# Reshaping a nanobody interface on a YbhB/YbcL family protein

The starting design was a nanobody modelled against a YbhB/YbcL family Raf kinase inhibitor-like protein from Lactobacillaceae. Every structure and binding effect described here was inferred by computation, and none was observed in an experiment.

Target sequence: MKIEIPTMNGFIPDCYSKFANADQKIDGKPSRSFPIFITDAPDNAKTLAIYFRDFDSVPVCGFTWIHWLAANLPVQEIPANISHSKNKSIDFVQGNNSNISKFLGENSGPVEGYTGPMPPDKTHYYTLTVYALDT

Starting nanobody: EVQLVESGGGLVQAGGSLRLSCVASGITLSEHLIAWYRQPPGNERDWVATIRGGRIRYADSVKGRFTVSRDNAKNTLYLQMNSLEPEDTATYYCWDAFTDIWGQGTLVTVSS

Backbone model:
């Protein structure tokens, strides 16, 4: 299975991160999820799962920051903004991101689904894992 | 200002061919991830193809019938559509995944 996401020289574009426009944010947090283009998925794959996280956050807040957990996605291209779109054409489930933590206080933004990169101190390295599942 | 402008849509009989263009300004297409999408009447937008640098990928529904190419000197992306079928009827869009800019679309109608 091959996956592709929009990166420019290893950087996530502004519209999916802390430099997003106001309409790409919810409560000041970047909330427009990036697309994931998938080819050559295994023939026995029935669903996809997503785990997007930042472990360069450990020196800042003491734990890995979860940016997106999703499961039961169809084995297809994952559209931009699927996480918080009002008119979802795809039925899937999402878990909590680390905005639920007490570290952010009252202005946490959405605590479920995608929350985009907002590194406070320096460039962070993020890891995206896409699982192809037979269940 | 980033703009994408599609053209080349029209009415064509089943089995026919059509070539769409996407002219970009404000970006260099060869440096971005650009996608073709289509929206059939009354339905959601469907992914058709992506191009990033020299890598081109297609949705299964169009493999072997559609071909993407790029003219860097004209900053233009092409979608060559062959063996067209009535289910290919849609408004076709190009989209820049880096800027989140859509073109206005060009309508393709395939008659039986």

Residues are numbered sequentially along each chain, without an antibody numbering scheme.

The nanobody sat on the target using all three CDR loops and part of its framework. In CDR3, Phe98 lay against the target's Pro6, Thr7, Met8 and Pro13, and Asp100 formed a salt bridge with the target's Arg32. Leu33 of CDR1 and Arg55 of CDR2 met the target's Glu4, while framework residues Tyr37 and Trp47 reached its Glu77.

Each trial made replacements in the incumbent, the highest-ranked design at that point.

## CDR1 and CDR3 around the target's Pro6

Trial 1 combined E31D in CDR1 with F98I in CDR3 and gave a predicted gain. Binder position 31 only grazed the target's Met8, before and after. Ile98 kept the phenylalanine's contacts with target Pro6, Thr7, Met8 and Pro13, so this largely nonpolar loop did not appear to need an aromatic partner. The similar contacts leave the gain unexplained, and neither replacement can be credited alone. Both passed into the new incumbent.

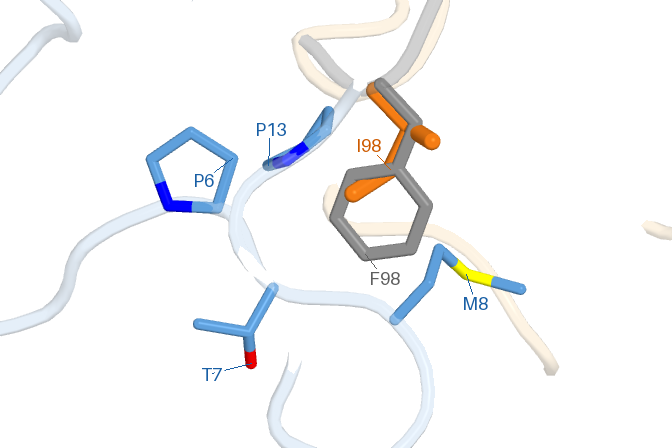
F98I beside target Pro6, Thr7, Met8 and Pro13, with the old side chain in gray, the new one in orange and the target's residues in blue. In every panel, a dashed line is a polar contact in that particular model; only those that persist from model to model count as bonds in the text.

In trial 2, L33V in CDR1 and A97Y in CDR3 lowered predicted affinity. The binder's Leu33 had touched target Glu4, Pro6 and Phe37, while Ala97 had rested on Pro6 and made a backbone hydrogen bond to Tyr16. The variant adopted a different pose, with Val33 against target Phe37 and Glu77, and Tyr97 among Gln76, Glu77, Pro79 and Ala80. Tyrosine may have been too large for the original site, although the shorter valine could also have loosened it. The incumbent stayed.

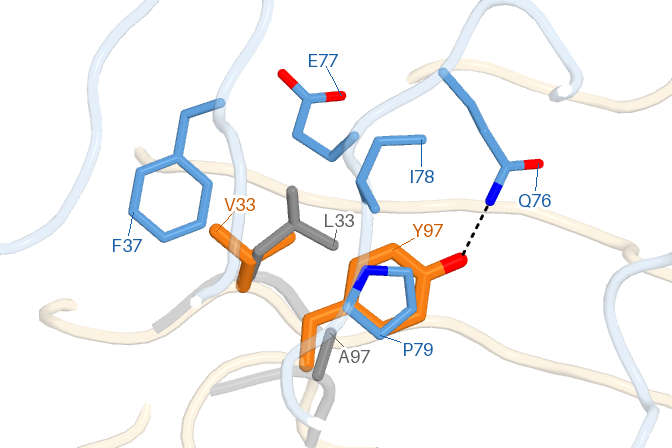
A97Y and L33V near target Phe37, Gln76, Glu77 and Pro79, with the old binder laid onto the new pose.

## The salt bridges and neighbouring CDR positions

Trial 3 paired R55L in CDR2 with D100E in CDR3, for a large predicted loss. The binder's Arg55 had formed a salt bridge with target Glu4, and Asp100 another with target Arg32. Leucine cannot make such a bond, and glutamate carries its charge one carbon farther out, so both bridges may have suffered. The variant could not be placed reliably and was dropped.

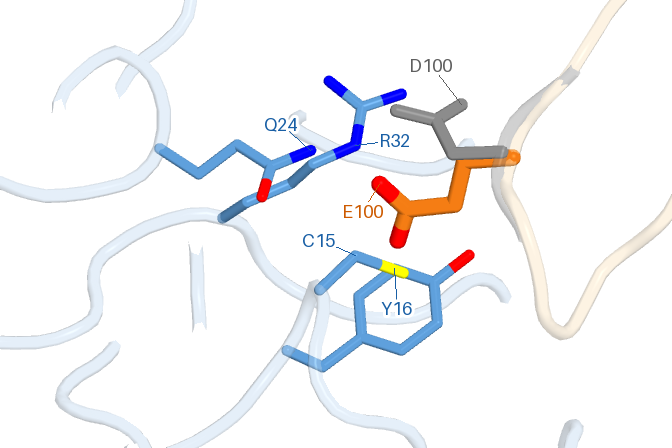
D100E near target Cys15, Tyr16, Gln24 and Arg32, with the variant laid onto the earlier design's pose.

The replacements in trial 4, R55P and A97F, were expected to reduce affinity sharply. Proline removed the charge that had paired with target Glu4 and would also constrain the CDR2 backbone. Phenylalanine put a bulky ring where alanine had fitted beside target Pro6. Either could have been responsible, and no dependable model of the complex emerged. Neither was kept.

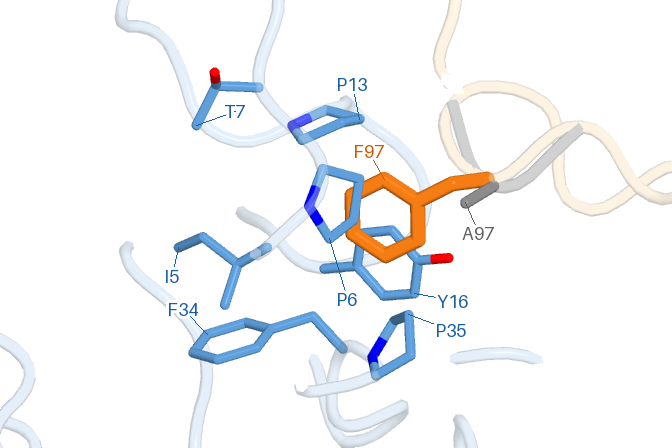
A97F near target Pro6, Pro13, Tyr16 and Pro35, with the variant laid onto the earlier design's pose.

With D31V and A35Y, both in CDR1, trial 5 ranked far worse than the incumbent. The original residues had only brushed the target, Asp31 at Met8 and Ala35 at Phe37. A light contact does not guarantee spare room, and tyrosine may have crowded the space by the target's Phe37. The pose was too uncertain to confirm this, and the pair was discarded.

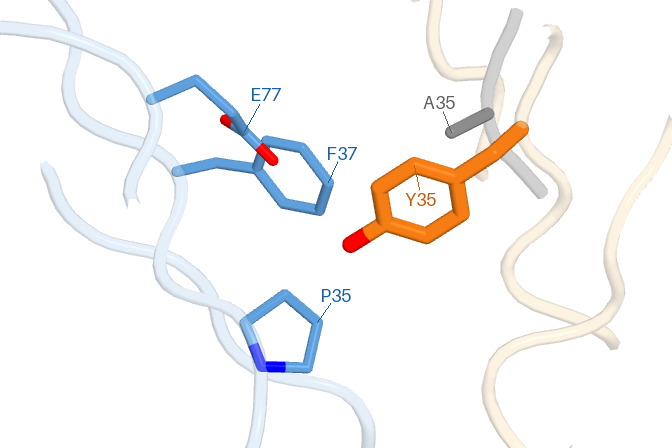
A35Y beside target Pro35, Phe37 and Glu77.

## From the target's Glu4 to its Pro35

Trial 6 introduced R52T in CDR2 and I98T in CDR3, and predicted affinity decreased. The binder's Arg52 had hydrogen-bonded to the backbone of target Thr7, whereas Thr52 bonded to Glu4. Thr98 still touched target Met8 and Pro13 but no longer reached Pro6 or Thr7. A smaller, more polar residue plausibly covered this loop less well, even though the binder's Leu33 picked up a contact with target Ile5. The incumbent was unchanged.

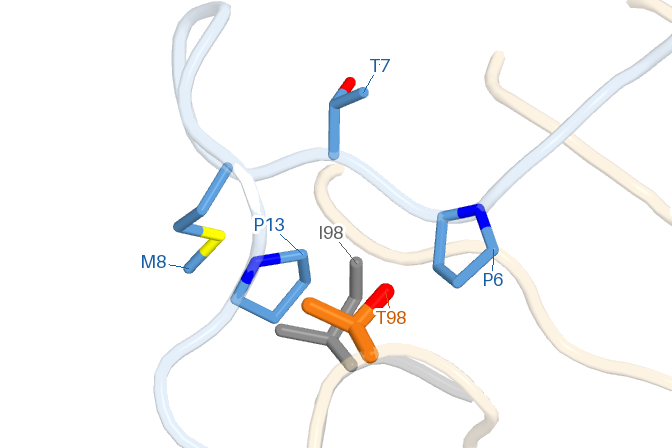
I98T beside target Pro6, Thr7, Met8 and Pro13.

R52N in CDR2 and W95F in CDR3, tried together in trial 7, were expected to enhance affinity. Asn52 gave up the hydrogen bond to the target's Thr7 backbone and instead lay against Glu4, whose carboxylate is a good acceptor for an amide. Trp95 had pressed against target Pro35 and Ala80, while the smaller Phe95 only skimmed these and Tyr16.

Elsewhere, the binder's Ala35 settled against target Phe37, and its Arg57 no longer held a positive charge close to that of target Lys2. The whole interface may have seated more comfortably, but the replacements' separate shares are unknown. This variant became the incumbent.

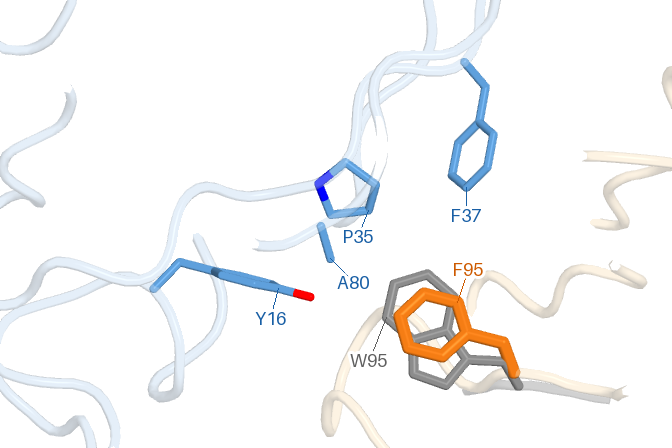
W95F among target Tyr16, Pro35, Phe37 and Ala80.

Trial 8 made D31G and A97V, and the predicted loss was large. Gly31, like the aspartate, had minimal contact with target Met8. Val97 kept the Pro6 contact and the backbone bond to Tyr16, and also reached target Pro35 and Phe37, but the binder's Leu33 lost its hold on Pro6. The added bulk may have nudged CDR1 away, or glycine may have made that loop too flexible. The variant was set aside, a reminder that new contacts need not improve the fit.

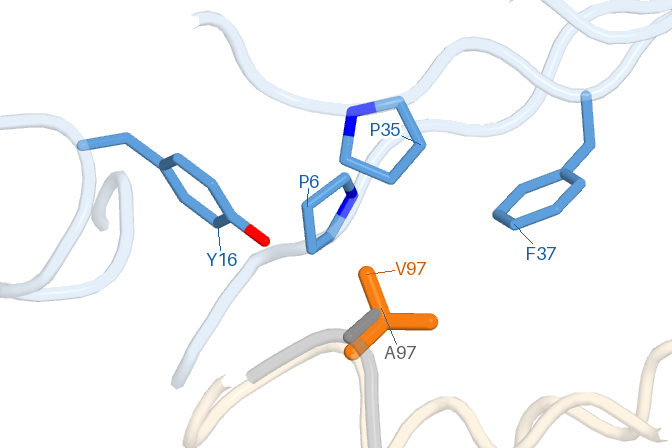
A97V among target Pro6, Tyr16, Pro35 and Phe37.

Predicted affinity fell steeply in trial 9, which combined L33N with I98W. Asparagine put a polar amide where leucine had covered target Pro6 and Phe37, and tryptophan put a much larger group against the loop from Pro6 to Pro13. Both are plausible liabilities, but the variant had no trustworthy pose in which to examine them. The incumbent remained.

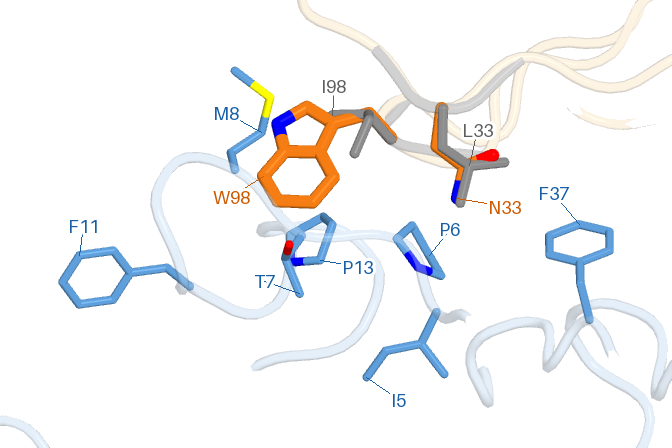
I98W and L33N near target Pro6, Met8, Pro13 and Phe37, with the variant laid onto the earlier design's pose.

Trial 10, with L33A in CDR1 and T99I in CDR3, also ranked far worse. The binder's Thr99 had been only marginally in touch with target Cys15, while Leu33 had spanned Glu4, Pro6 and Phe37. Alanine would leave much of that space empty, though isoleucine may also have disturbed CDR3. The binding arrangement could not be resolved with confidence, and neither replacement was retained.

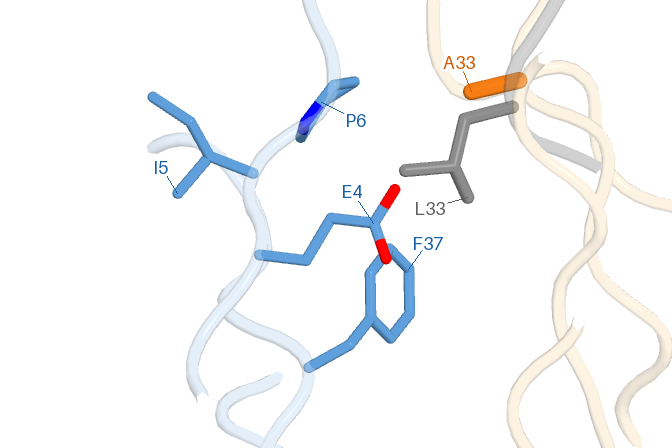
L33A near target Glu4, Ile5, Pro6 and Phe37.

## Individual side chains in CDR3 and CDR2

Trial 11 tested D100S alone and produced a large predicted loss. The binder's Asp100 had lain against target Cys15 and Arg32, forming a salt bridge with the latter. With neutral serine there, the complex was no longer modelled convincingly. Together with trial 3, this suggested that the site needs a negative charge, and perhaps aspartate's particular reach. Asp100 stayed.

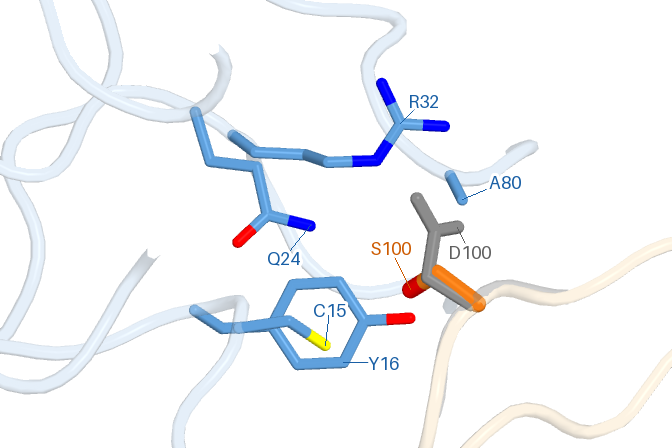
D100S near target Cys15, Tyr16, Gln24 and Arg32, with the variant laid onto the earlier design's pose.

In trial 12, R57S in CDR2 left predicted affinity about the same. Arg57 had lain along target Lys2 and Thr39, whereas serine only just reached Thr39. Those contacts apparently added little, perhaps because an arginine next to a lysine brings an electrostatic cost as well. The incumbent kept its arginine.

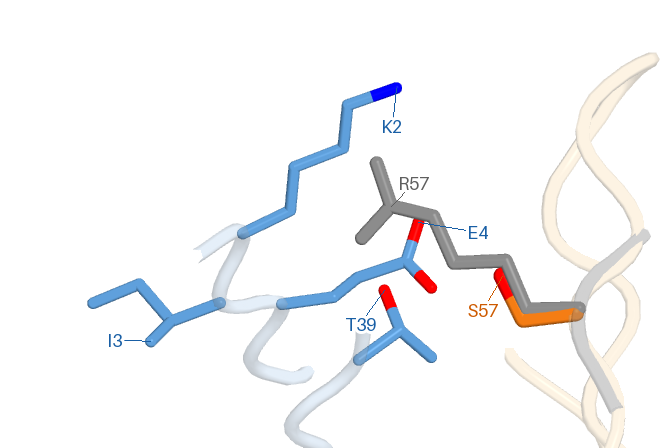
R57S near target Lys2, Ile3, Glu4 and Thr39.

I98W on its own, in trial 13, was expected to reduce affinity greatly. Isoleucine had fitted against target Pro6, Thr7, Met8 and Pro13, but the tryptophan variant found no reliable placement. Since phenylalanine had been accommodated here, the larger double ring probably exceeded the available room. This replacement alone could have accounted for trial 9, which therefore says little about L33N. Ile98 was retained.

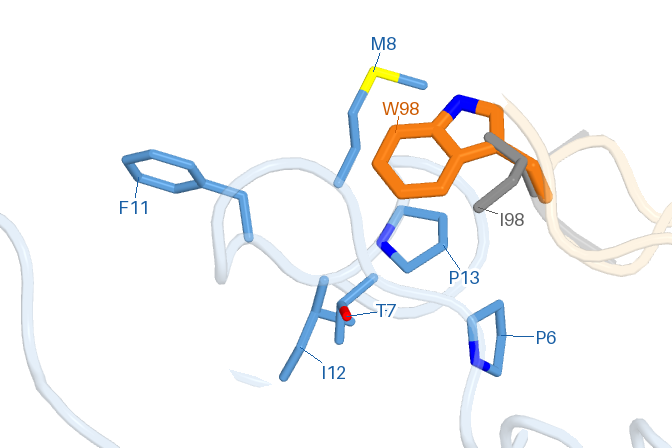
I98W beside target Pro6, Thr7, Met8, Phe11 and Pro13.

Trial 14 made F95D, and the design ranked worse. Phe95 had lightly touched target Tyr16, Pro35 and Ala80, while aspartate made no lasting contact. The binder's Tyr37 also lost its hydrogen bond to target Glu77. A short, charged side chain probably suited these nonpolar surroundings poorly, and the ring may have helped support its neighbours. The replacement was not adopted.

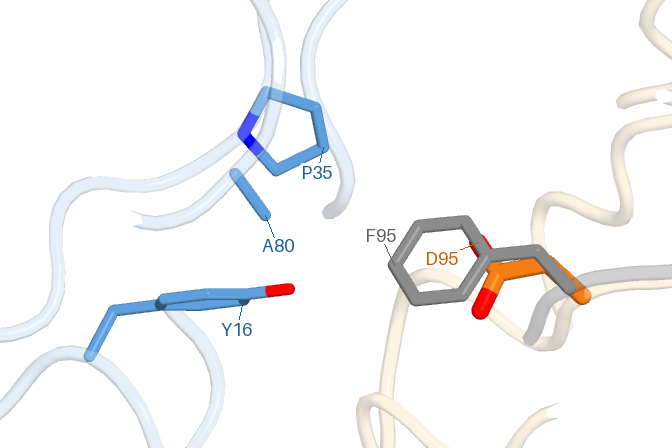
F95D near target Tyr16, Pro35 and Ala80.

## CDR2 over the target's strands

N52Y brought a predicted loss in trial 15. Tyr52 still touched target Glu4 and made hydrogen bonds to Thr7, including its backbone, but it lacked asparagine's hydrogen bond to Glu4. Like the original arginine, it reached toward Thr7, and a compact donor to Glu4 may suit the site better. That bond had not secured a gain in trial 6, however, where position 98 also changed. Asn52 remained in the incumbent.

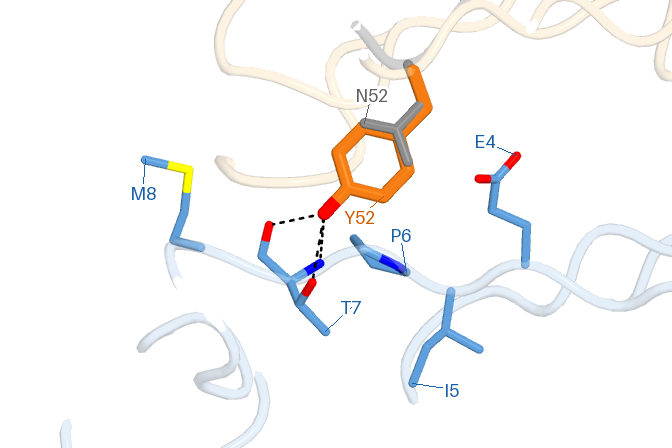
N52Y beside target Glu4, Pro6, Thr7 and Met8.

In trial 16, T50L in CDR2 increased predicted affinity. Threonine had touched target Phe37, and leucine kept that contact while extending to Glu4. The longer nonpolar side chain probably filled the space between the aromatic ring and the glutamate's carbon chain. The binder's Arg55 also came to lie against target Glu4, while Arg57 lost its direct contact with Lys2 and again held its charge near the lysine's. The gain came despite that potential repulsion, and Leu50 was carried forward.

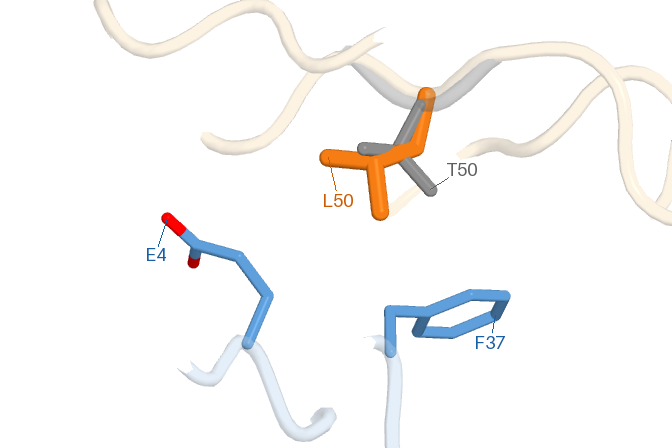
T50L beside target Glu4 and Phe37.

## The whole interface

The design from trial 16 was the best overall. It carried E31D, T50L, R52N, W95F and F98I and ranked far better than the start, although its predicted interface was only moderately confident. In the final model, the binder's Arg57 also formed a salt bridge with target Glu4, and framework Lys63 formed one with target Asp40.

Final nanobody: EVQLVESGGGLVQAGGSLRLSCVASGITLSDHLIAWYRQPPGNERDWVALINGGRIRYADSVKGRFTVSRDNAKNTLYLQMNSLEPEDTATYYCFDAITDIWGQGTLVTVSS

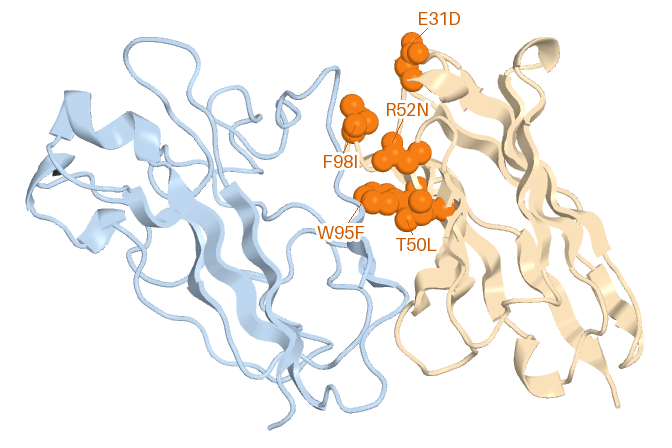
The final complex, with the target in pale blue, the binder in pale orange and the side chains that differ from the start as orange spheres.

The predictions favored medium-sized nonpolar side chains over the target's Pro6, Met8, Pro13 and Phe37, supplied by the binder's Leu33, Leu50 and Ile98. They favored Asp100 opposite target Arg32, a compact hydrogen-bond donor such as Asn52 at target Glu4, and a ring at binder position 95 over an acid. Keeping Arg55, Leu33 and the small Ala35 and Ala97 also looked preferable, though these were only ever replaced alongside another residue. The binder's Tyr37 and Trp47 supported the interface at target Phe37 and Glu77 but were never varied, and position 57 tolerated serine.

The clearest things for a binder to avoid, by these predictions, were tryptophan at position 98 and loss of the charge at 100, followed by aspartate at 95 and tyrosine at 52.